# Fitting a nanobody to a site of mixed chemistry

A surface that mixes acidic side chains with nonpolar ones poses a problem for any binder. Covering nonpolar groups can pay, but covering a charge strips away water that must somehow be compensated. Such a site was the subject here, on a Terrabacteria group protein containing a methylated-DNA-[protein]-cysteine S-methyltransferase DNA-binding domain. All structures were computed, and each verdict on binding was a prediction drawn from them rather than a measurement.

Target: MNGTFHSVYEIVARIPEGKVATYGQIAQMLGKPRGARLVGWAMRAAPEHLDLPCHRVINRLGEMAPDYVFGGAHIQRALLEGEGVTFDRHGRVNMERHRWIG

Starting nanobody: EVQLLESGGGLVQPGGSLRLSCAASGRTFSIKAMGWFRQAPGKGREFVATIRDKKDRTYYGDSVKGRFTISRDNSKNTAYLQMNSLRAEDTAVYYCAAATKRRTLIFRPSSYDYWGQGTQVTVSS

Backbone model:
Amino acid sequence: MNGTFHSVYEIVARIPEGKVATYGQIAQMLGKPRGARLVGWAMRAAPEHLDLPCHRVINRLGEMAPDYVFGGAHIQRALLEGEGVTFDRHGRVNMERHRWIG
Amino acid sequence: EVQLLESGGGLVQPGGSLRLSCAASGRTFSIKAMGWFRQAPGKGREFVATIRDKKDRTYYGDSVKGRFTISRDNSKNTAYLQMNSLRAEDTAVYYCAAATKRRTLIFRPSSYDYWGQGTQVTVSS
Repeated sequence: MNGTFHSVYEIVARIPEGKVATYGQIAQMLGKPRGARLVGWAMRAAPEHLDLPCHRVINRLGEMAPDYVFGGAHIQRALLEGEGVTFDRHGRVNMERHRWIG
Repeated sequence: EVQLLESGGGLVQPGGSLRLSCAASGRTFSIKAMGWFRQAPGKGREFVATIRDKKDRTYYGDSVKGRFTISRDNSKNTAYLQMNSLRAEDTAVYYCAAATKRRTLIFRPSSYDYWGQGTQVTVSS
């Protein structure tokens, strides 16, 4: 279990500024294609000293995380906008432009 | 070292406004972000707002977005928090914070290296 969380953190740390990845994408990169929930739990457990770019991880629809994760969905959006990430008219990330190709 | 001094707190009626100031001194060239947190009695510190040195990007907590505005005067190494439409729930000690490293998650208290002593804001009818 801890080894799997470590692998999640290594992948998340590599997501470049201006790019995003989905929970399912990270799970697939771990060889666990049904492990998106596990990725979410790993990220909630992430040690703060790692300063992981957790804001760059989004759901498959390009939507922000629930309010309790970042102190608000608009905080995550603002962080992404500061990195040059753009959003469509429904408030979802422009995945064609910003999805990380791992 | 960085030292932070808050001012501008006080008593205000609901719907009123206050402007907080946070003056930074010392090694101010190392500051990458300045922000505000608040702590009401019996609660943990809540993120209020932060402004980064890069492009003066601003970030706000959900409970204050649209009512509070953070700004900075680079020539004075001072951050300001304009608080409008104040509510009883805004009553708290407000702490200025500064980060000397670029941190990804600016809403976390652990992202900030230096803290002021706090200034009381009380909103009562």

Residues are numbered sequentially along each chain, not by an antibody scheme. At the start, the nanobody's CDR3 loop met the target's Glu48, Asp51, Pro53, His55 and Phe70, while CDR2 and the framework lay along the target helix containing His74, Ile75, Ala78 and Leu79. Each mutant was built from and compared with the reference, the best design up to that point.

## 1. Y59I and S110H

Y59I with S110H left the nanobody a weaker predicted binder. In CDR2, Ile59 lay against the target's Ala78 and Leu79, as tyrosine had. In CDR3, His110 touched the target's Glu48 but lacked serine's hydrogen bond to it. That loss was a plausible cost, though neither swap was isolated.

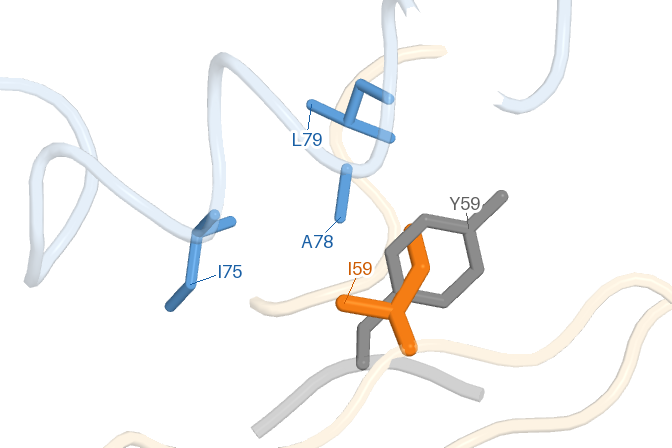
Y59I beside the target's Ile75, Ala78 and Leu79, with the old side chain in gray, the new one in orange and target residues in blue. Here and below, any dashes link polar atoms that lie close in one sampled model; the description keeps to bonds found in a majority of the models.

## 2. R52N, F107I and R108L

R52N, F107I and R108L together appeared in the model to impair binding severely. Before the swaps, Arg52 in CDR2 grazed the target's Leu79, while Phe107 and Arg108 in CDR3 rested on its Phe70 and Glu48. The mutant had no reliable bound arrangement, so its contacts could not be read.

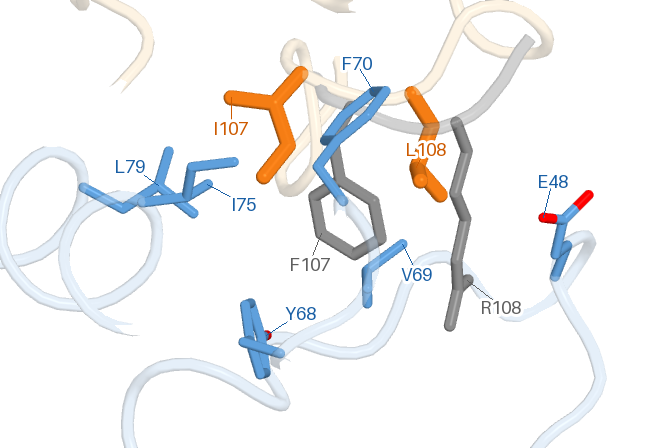
F107I and R108L with the target's Glu48, Phe70, Ile75 and Leu79.

## 3. S111R

The predicted grip of the S111R mutant loosened. Ser111 in CDR3 had made no steady contact, whereas arginine formed a salt bridge with the target's Asp51. Meanwhile, the binder's Leu105 lost touch with the target's His55. The contacts did not fully explain the result, but an attractive charge pair was evidently no guarantee of a net gain.

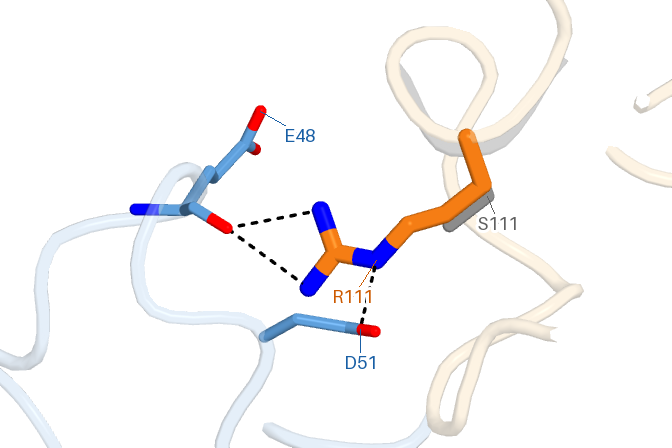
S111R with the target's Glu48 and Asp51.

## 4. K54R, F107Y and S110V

Against the reference, the mutant with K54R, F107Y and S110V was predicted to bind more weakly. Position 54 in CDR2 lost its faint contact with the target's Glu17, while Tyr107 kept the target's Phe70 and added Ile75. Val110, lacking a hydroxyl, could only lean on the target's Glu48. The serine hydrogen bond was again missing, though again alongside other changes.

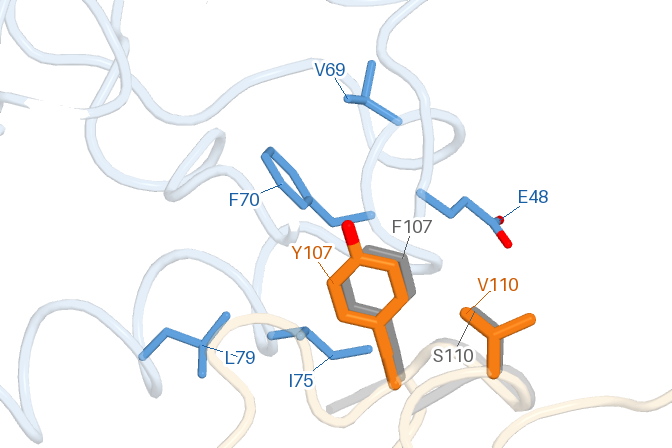
F107Y and S110V with the target's Glu48, Phe70 and Ile75.

## 5. T58K

T58K left the nanobody about as good a predicted binder as before. Neither threonine nor lysine at this CDR2 position made steady contact with the target, which probably explained the tolerance. The starting design remained the reference.

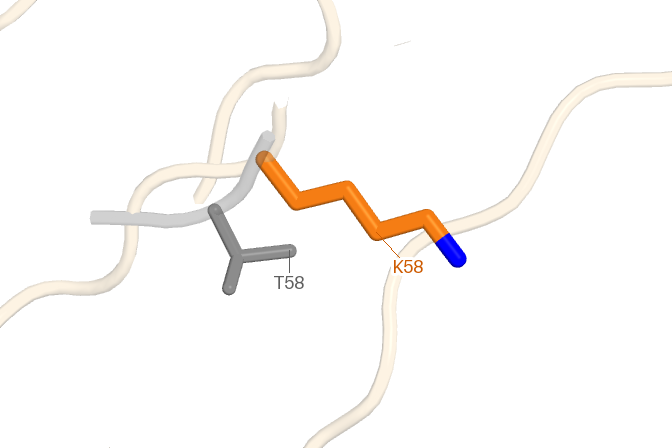
T58K, with no target residue close enough to be drawn.

## 6. R103Q and R108H

R103Q with R108H appeared to impair modelled binding greatly. These CDR3 arginines had been near the target's acids, Arg103 brushing Asp51 and Arg108 resting on Glu48. No dependable pose emerged for the mutant. Removing positive charge beside an acidic surface was a reasonable suspect.

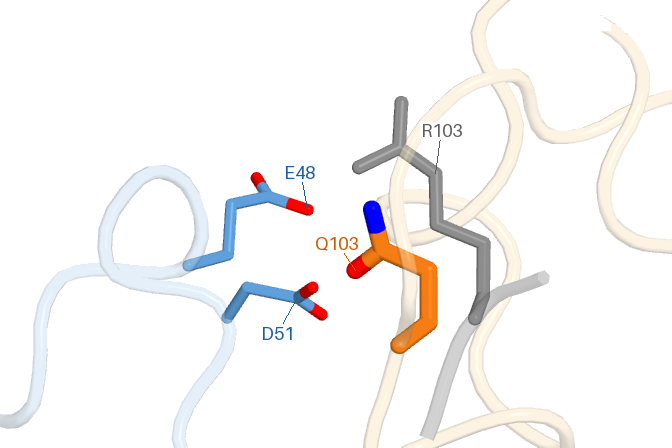
R103Q with the target's Glu48 and Asp51.

## 7. Y59I and L105H

With Y59I and L105H, the predicted grip loosened. Ile59 again retained the target's Ala78 and Leu79. In CDR3, Leu105 had lain on the target's His55, whereas histidine touched its Phe70 and hydrogen-bonded to its Leu52 backbone. The binder's Arg57 and Arg108 also gained salt bridges, so the contacts gave no clear reason for the decline.

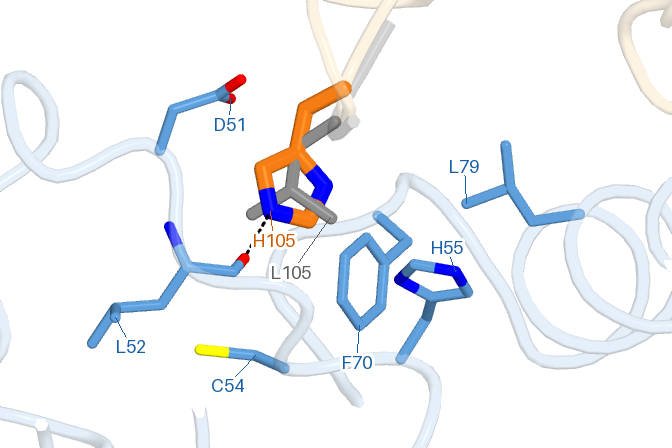
L105H with the target's Leu52, His55 and Phe70.

## 8. T58K, T104N and S111R

Compared with the reference, the mutant carrying T58K, T104N and S111R was predicted to bind more tightly. Lys58 still had no steady partner. In CDR3, Thr104 had hydrogen-bonded to the target's Asp51 and rested on Pro53 and His55. Asparagine bonded to the Asp51 backbone and extended the packing to Leu52. The binder's Arg111 formed salt bridges with the target's Glu48 and Asp51, and Arg108 gained one with Glu48.

Alone, T58K had been neutral and S111R unfavorable. This pointed to Asn104, either by itself or by helping the loop present its arginines. All three swaps entered the new reference.

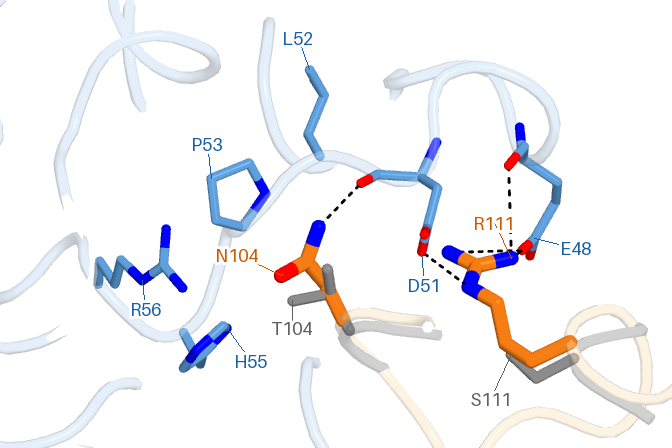
T104N and S111R with the target's Glu48, Asp51, Leu52, Pro53 and His55.

## 9. L105Q

L105Q left the nanobody a stronger predicted binder. Leucine had packed against the target's His55 and Phe70. Glutamine instead lay on the target's Asp51, bonding to it through the binder's main chain, and hydrogen-bonded to the target's Leu52 backbone. A flexible, neutral amide seemed to suit this exposed backbone, although the earlier His105 mutant showed that a bond there did not ensure improvement. This mutant became the reference.

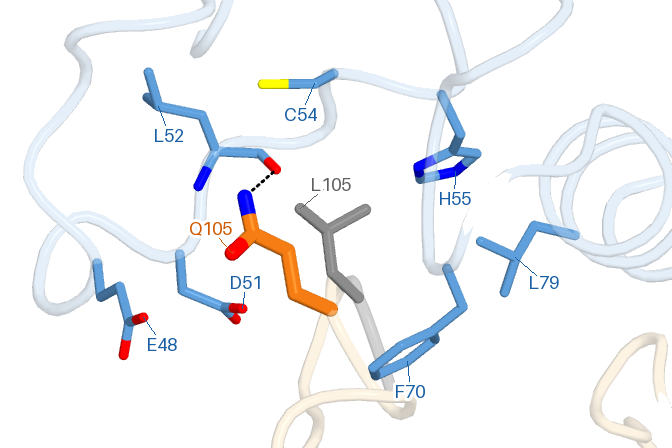
L105Q with the target's Asp51, Leu52, His55 and Phe70.

## 10. Y59F and K101E

Y59F with K101E appeared to improve computed binding. Phe59 kept the target's Ala78 and Leu79, nonpolar side chains with no use for tyrosine's hydroxyl. Position 101 in CDR3 made no steady contact with either charge, though nearby Arg103 settled against the target's Asp51. The gain could not be assigned to one swap, and both passed into the reference.

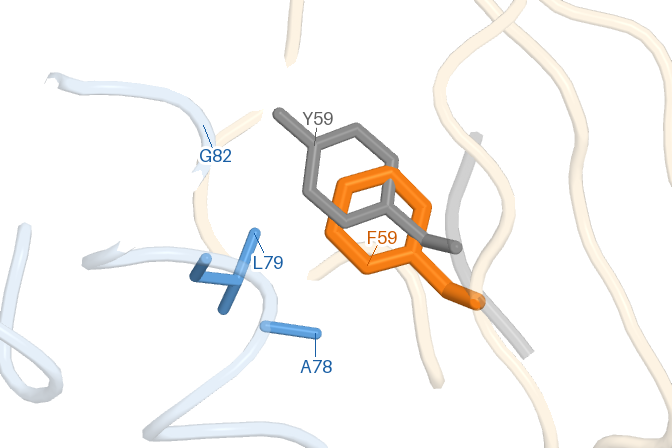
Y59F with the target's Ala78, Leu79 and Gly82.

## 11. F59P, R102Q and I106W

The predicted grip of the F59P, R102Q and I106W mutant loosened sharply. Pro59 still touched the target's Ala78 and Leu79. In CDR3, Gln102 lost arginine's salt bridge to the target's Glu17, and Trp106 lost isoleucine's contact with Leu79. The backbone of framework Tyr60 also lost its hydrogen bond to the target's His74, suggesting a disturbance across the interface.

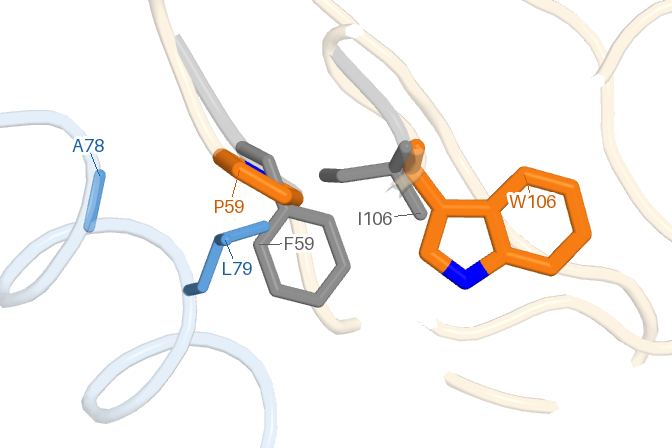
F59P and I106W with the target's Ala78 and Leu79, the old binder laid onto the new pose.

## 12. N104L and Q105L

Against the reference, the N104L and Q105L mutant was predicted to bind far more weakly. Both leucines kept their main-chain bonds to the target's Asp51, but the bonds to the backbone of its Asp51 and Leu52 vanished. Leu104 also packed only on the target's Pro53. Leucine resembles these amides in size but has no polar tip, so it probably left the target's backbone unsatisfied.

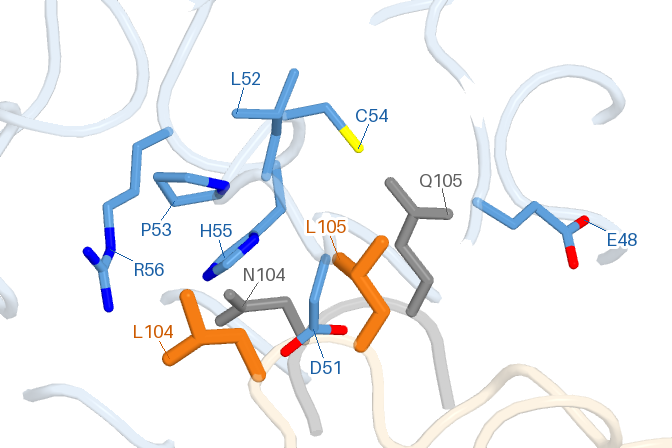
N104L and Q105L with the target's Asp51, Leu52, Pro53 and His55.

## 13. N104Y

N104Y left the nanobody a weaker predicted binder. Tyrosine kept asparagine's packing partners and even reached the target's Arg56, but lost the hydrogen bond to its Asp51 backbone. The binder's Arg102 also lost its salt bridge with the target's Glu17. Extra bulk apparently could not replace a well-placed amide.

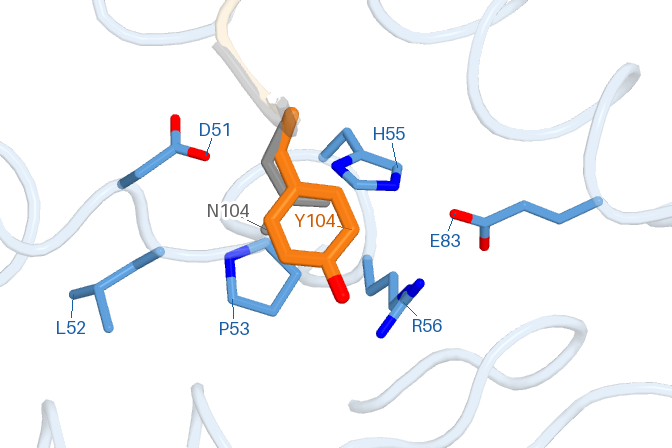
N104Y with the target's Asp51, Pro53, His55 and Arg56.

## 14. F107E

F107E appeared in the model to impair binding heavily. Phenylalanine had covered the target's Phe70, Gly71 and Ile75, whereas glutamate touched Ile75 and Leu79. The binder's Tyr60 lost its bond to the target's His74 as well. Giving up aromatic packing and placing a carboxylate among nonpolar groups were both likely costs.

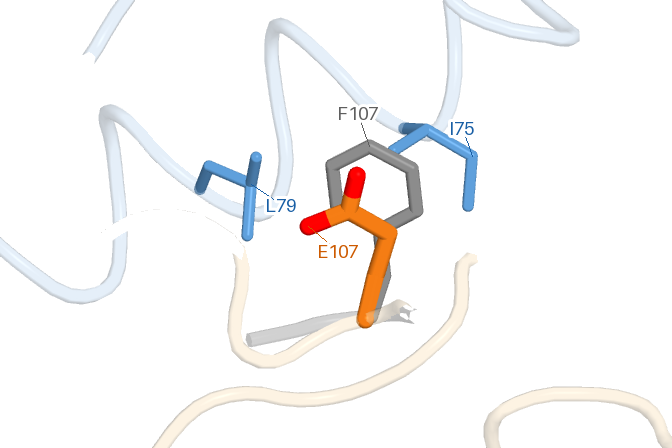
F107E with the target's Ile75 and Leu79, the old binder laid onto the new pose.

## 15. R108N

The computed grip of the R108N mutant loosened greatly. Asparagine offered the target's Glu48 a hydrogen bond in place of arginine's salt bridge and packing. The binder's Asn104 also lost contact with the target's Leu52 and His55. This isolated swap suggested that arginine's charge and reach helped seat the loop, consistent with the earlier leucine and histidine mutants.

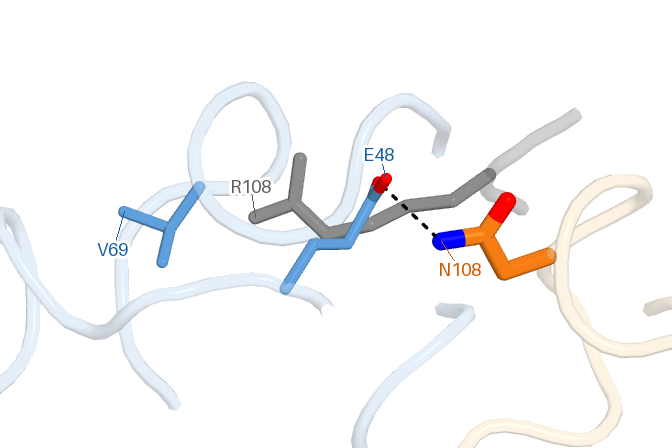
R108N with the target's Glu48 and Val69.

## 16. R103H and Q105K

Relative to the reference, the R103H and Q105K mutant was predicted to bind much more weakly. Arg103 and Gln105 had both lain on the target's Asp51, with Gln105 also bonding to its Leu52 backbone. The mutant could not be placed on the target with confidence, leaving the cause unresolved.

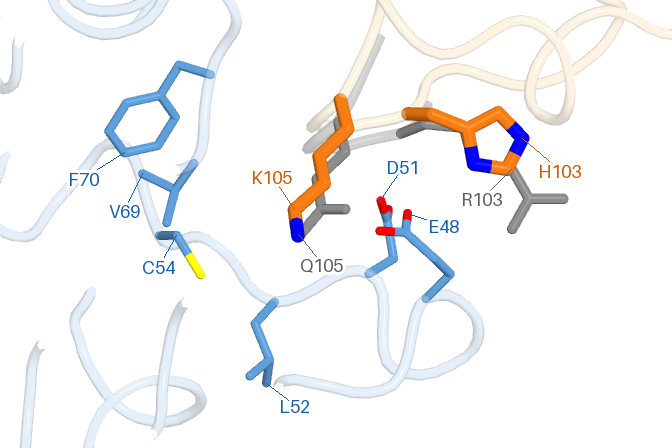
R103H and Q105K with the target's Glu48, Asp51 and Leu52.

## 17. R103G, R108L and S110N

R103G, R108L and S110N left the nanobody a far weaker predicted binder. Gly103 only skimmed the target's Asp51, and Leu108 touched its Glu48 without a salt bridge. Asn110 preserved serine's hydrogen bond to Glu48, making the missing arginines the likelier cause.

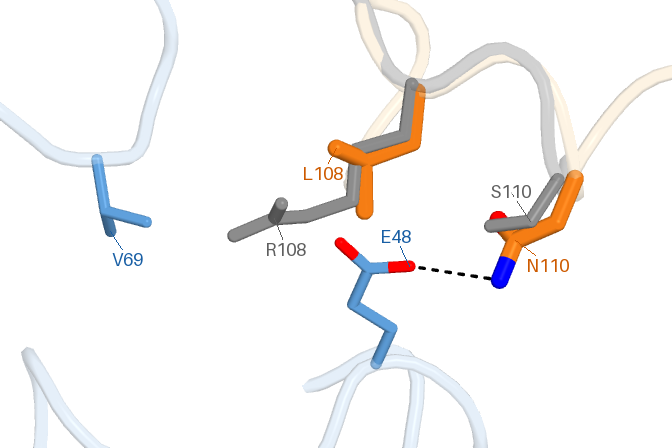
R108L and S110N with the target's Glu48 and Val69.

## 18. Q105L

Q105L appeared to impair predicted binding severely. Leucine lay against the target's acidic Glu48 and Asp51 and lost glutamine's bond to its Leu52 backbone. The binder's Arg111 and Tyr60 lost hydrogen bonds too. This reversal supported the inference that glutamine helped organize the surrounding polar contacts.

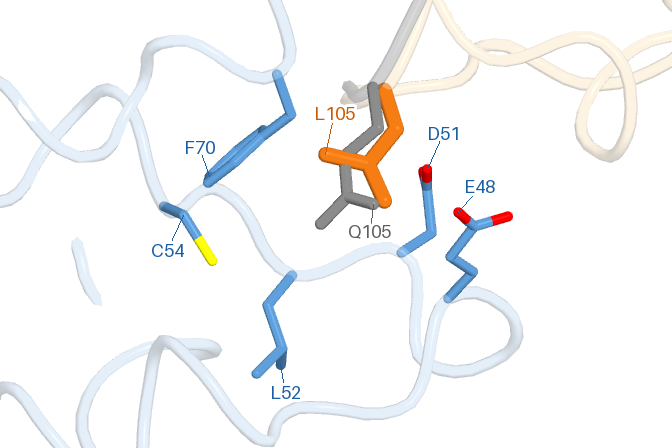
Q105L with the target's Glu48, Asp51 and Leu52.

## 19. R57K, N104W and R111K

With R57K, N104W and R111K, the predicted grip loosened greatly. In CDR2, Lys57 only grazed the target's Gly82, on which arginine had rested. Trp104 lost the bond to the target's Asp51 backbone and the packing on Leu52, while Lys111 reproduced arginine's contacts. Position 104 was a suspect, given the tyrosine result, but no swap was isolated.

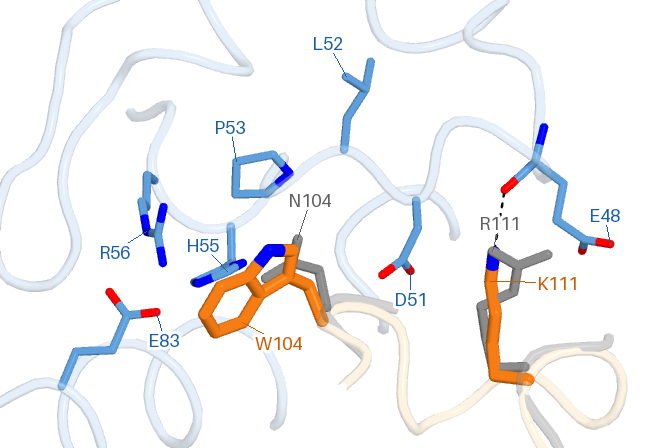
N104W and R111K with the target's Glu48, Asp51, Leu52, Pro53 and His55.

## What this target wants from a binder

The best design was mutant 10, carrying T58K, Y59F, K101E, T104N, L105Q and S111R. It was predicted to bind far better than the start, with a confidently modelled interface.

Final nanobody: EVQLLESGGGLVQPGGSLRLSCAASGRTFSIKAMGWFRQAPGKGREFVATIRDKKDRKFYGDSVKGRFTISRDNSKNTAYLQMNSLRAEDTAVYYCAAATERRNQIFRPSRYDYWGQGTQVTVSS

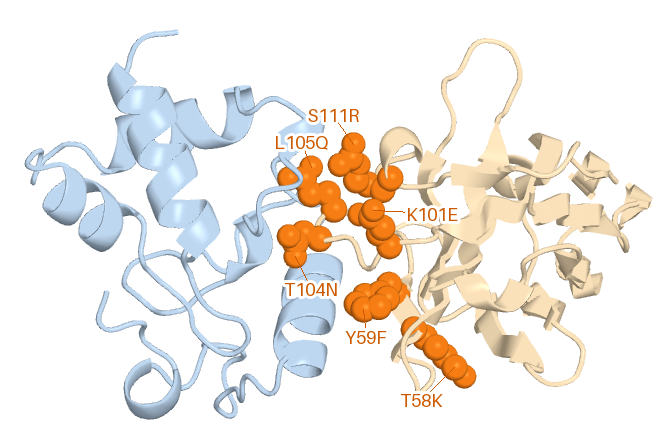
The final complex, with the target in pale blue, the binder in pale orange and side chains that differ from the start as orange spheres.

On the acidic side of the site, the predictions favored the neutral amides Asn104 and Gln105 against the backbone of the target's Asp51 and Leu52, and Arg108 paired with its Glu48. The binder's Ser110 also bonded to Glu48, Arg103 lay on Asp51 and Arg102 paired with Glu17, though none was tested alone. Arg111 paired with the target's Asp51 but featured in a gain only alongside other swaps.

On the nonpolar side, the predictions favored Phe107 over the target's Phe70 and Ile75. The binder's Phe59 and Ile106 met the target's Leu79, and framework Phe47, Tyr60, Asp62 and Lys65 completed the contact with its Ile75 and His74.

The predictions argued against bulky or nonpolar replacements at binder position 104, leucine at 105, a carboxylate at 107 and the loss of arginine at 108. Overall, they favored amides for exposed backbone, arginine for the acids and an aromatic ring for the nonpolar patch.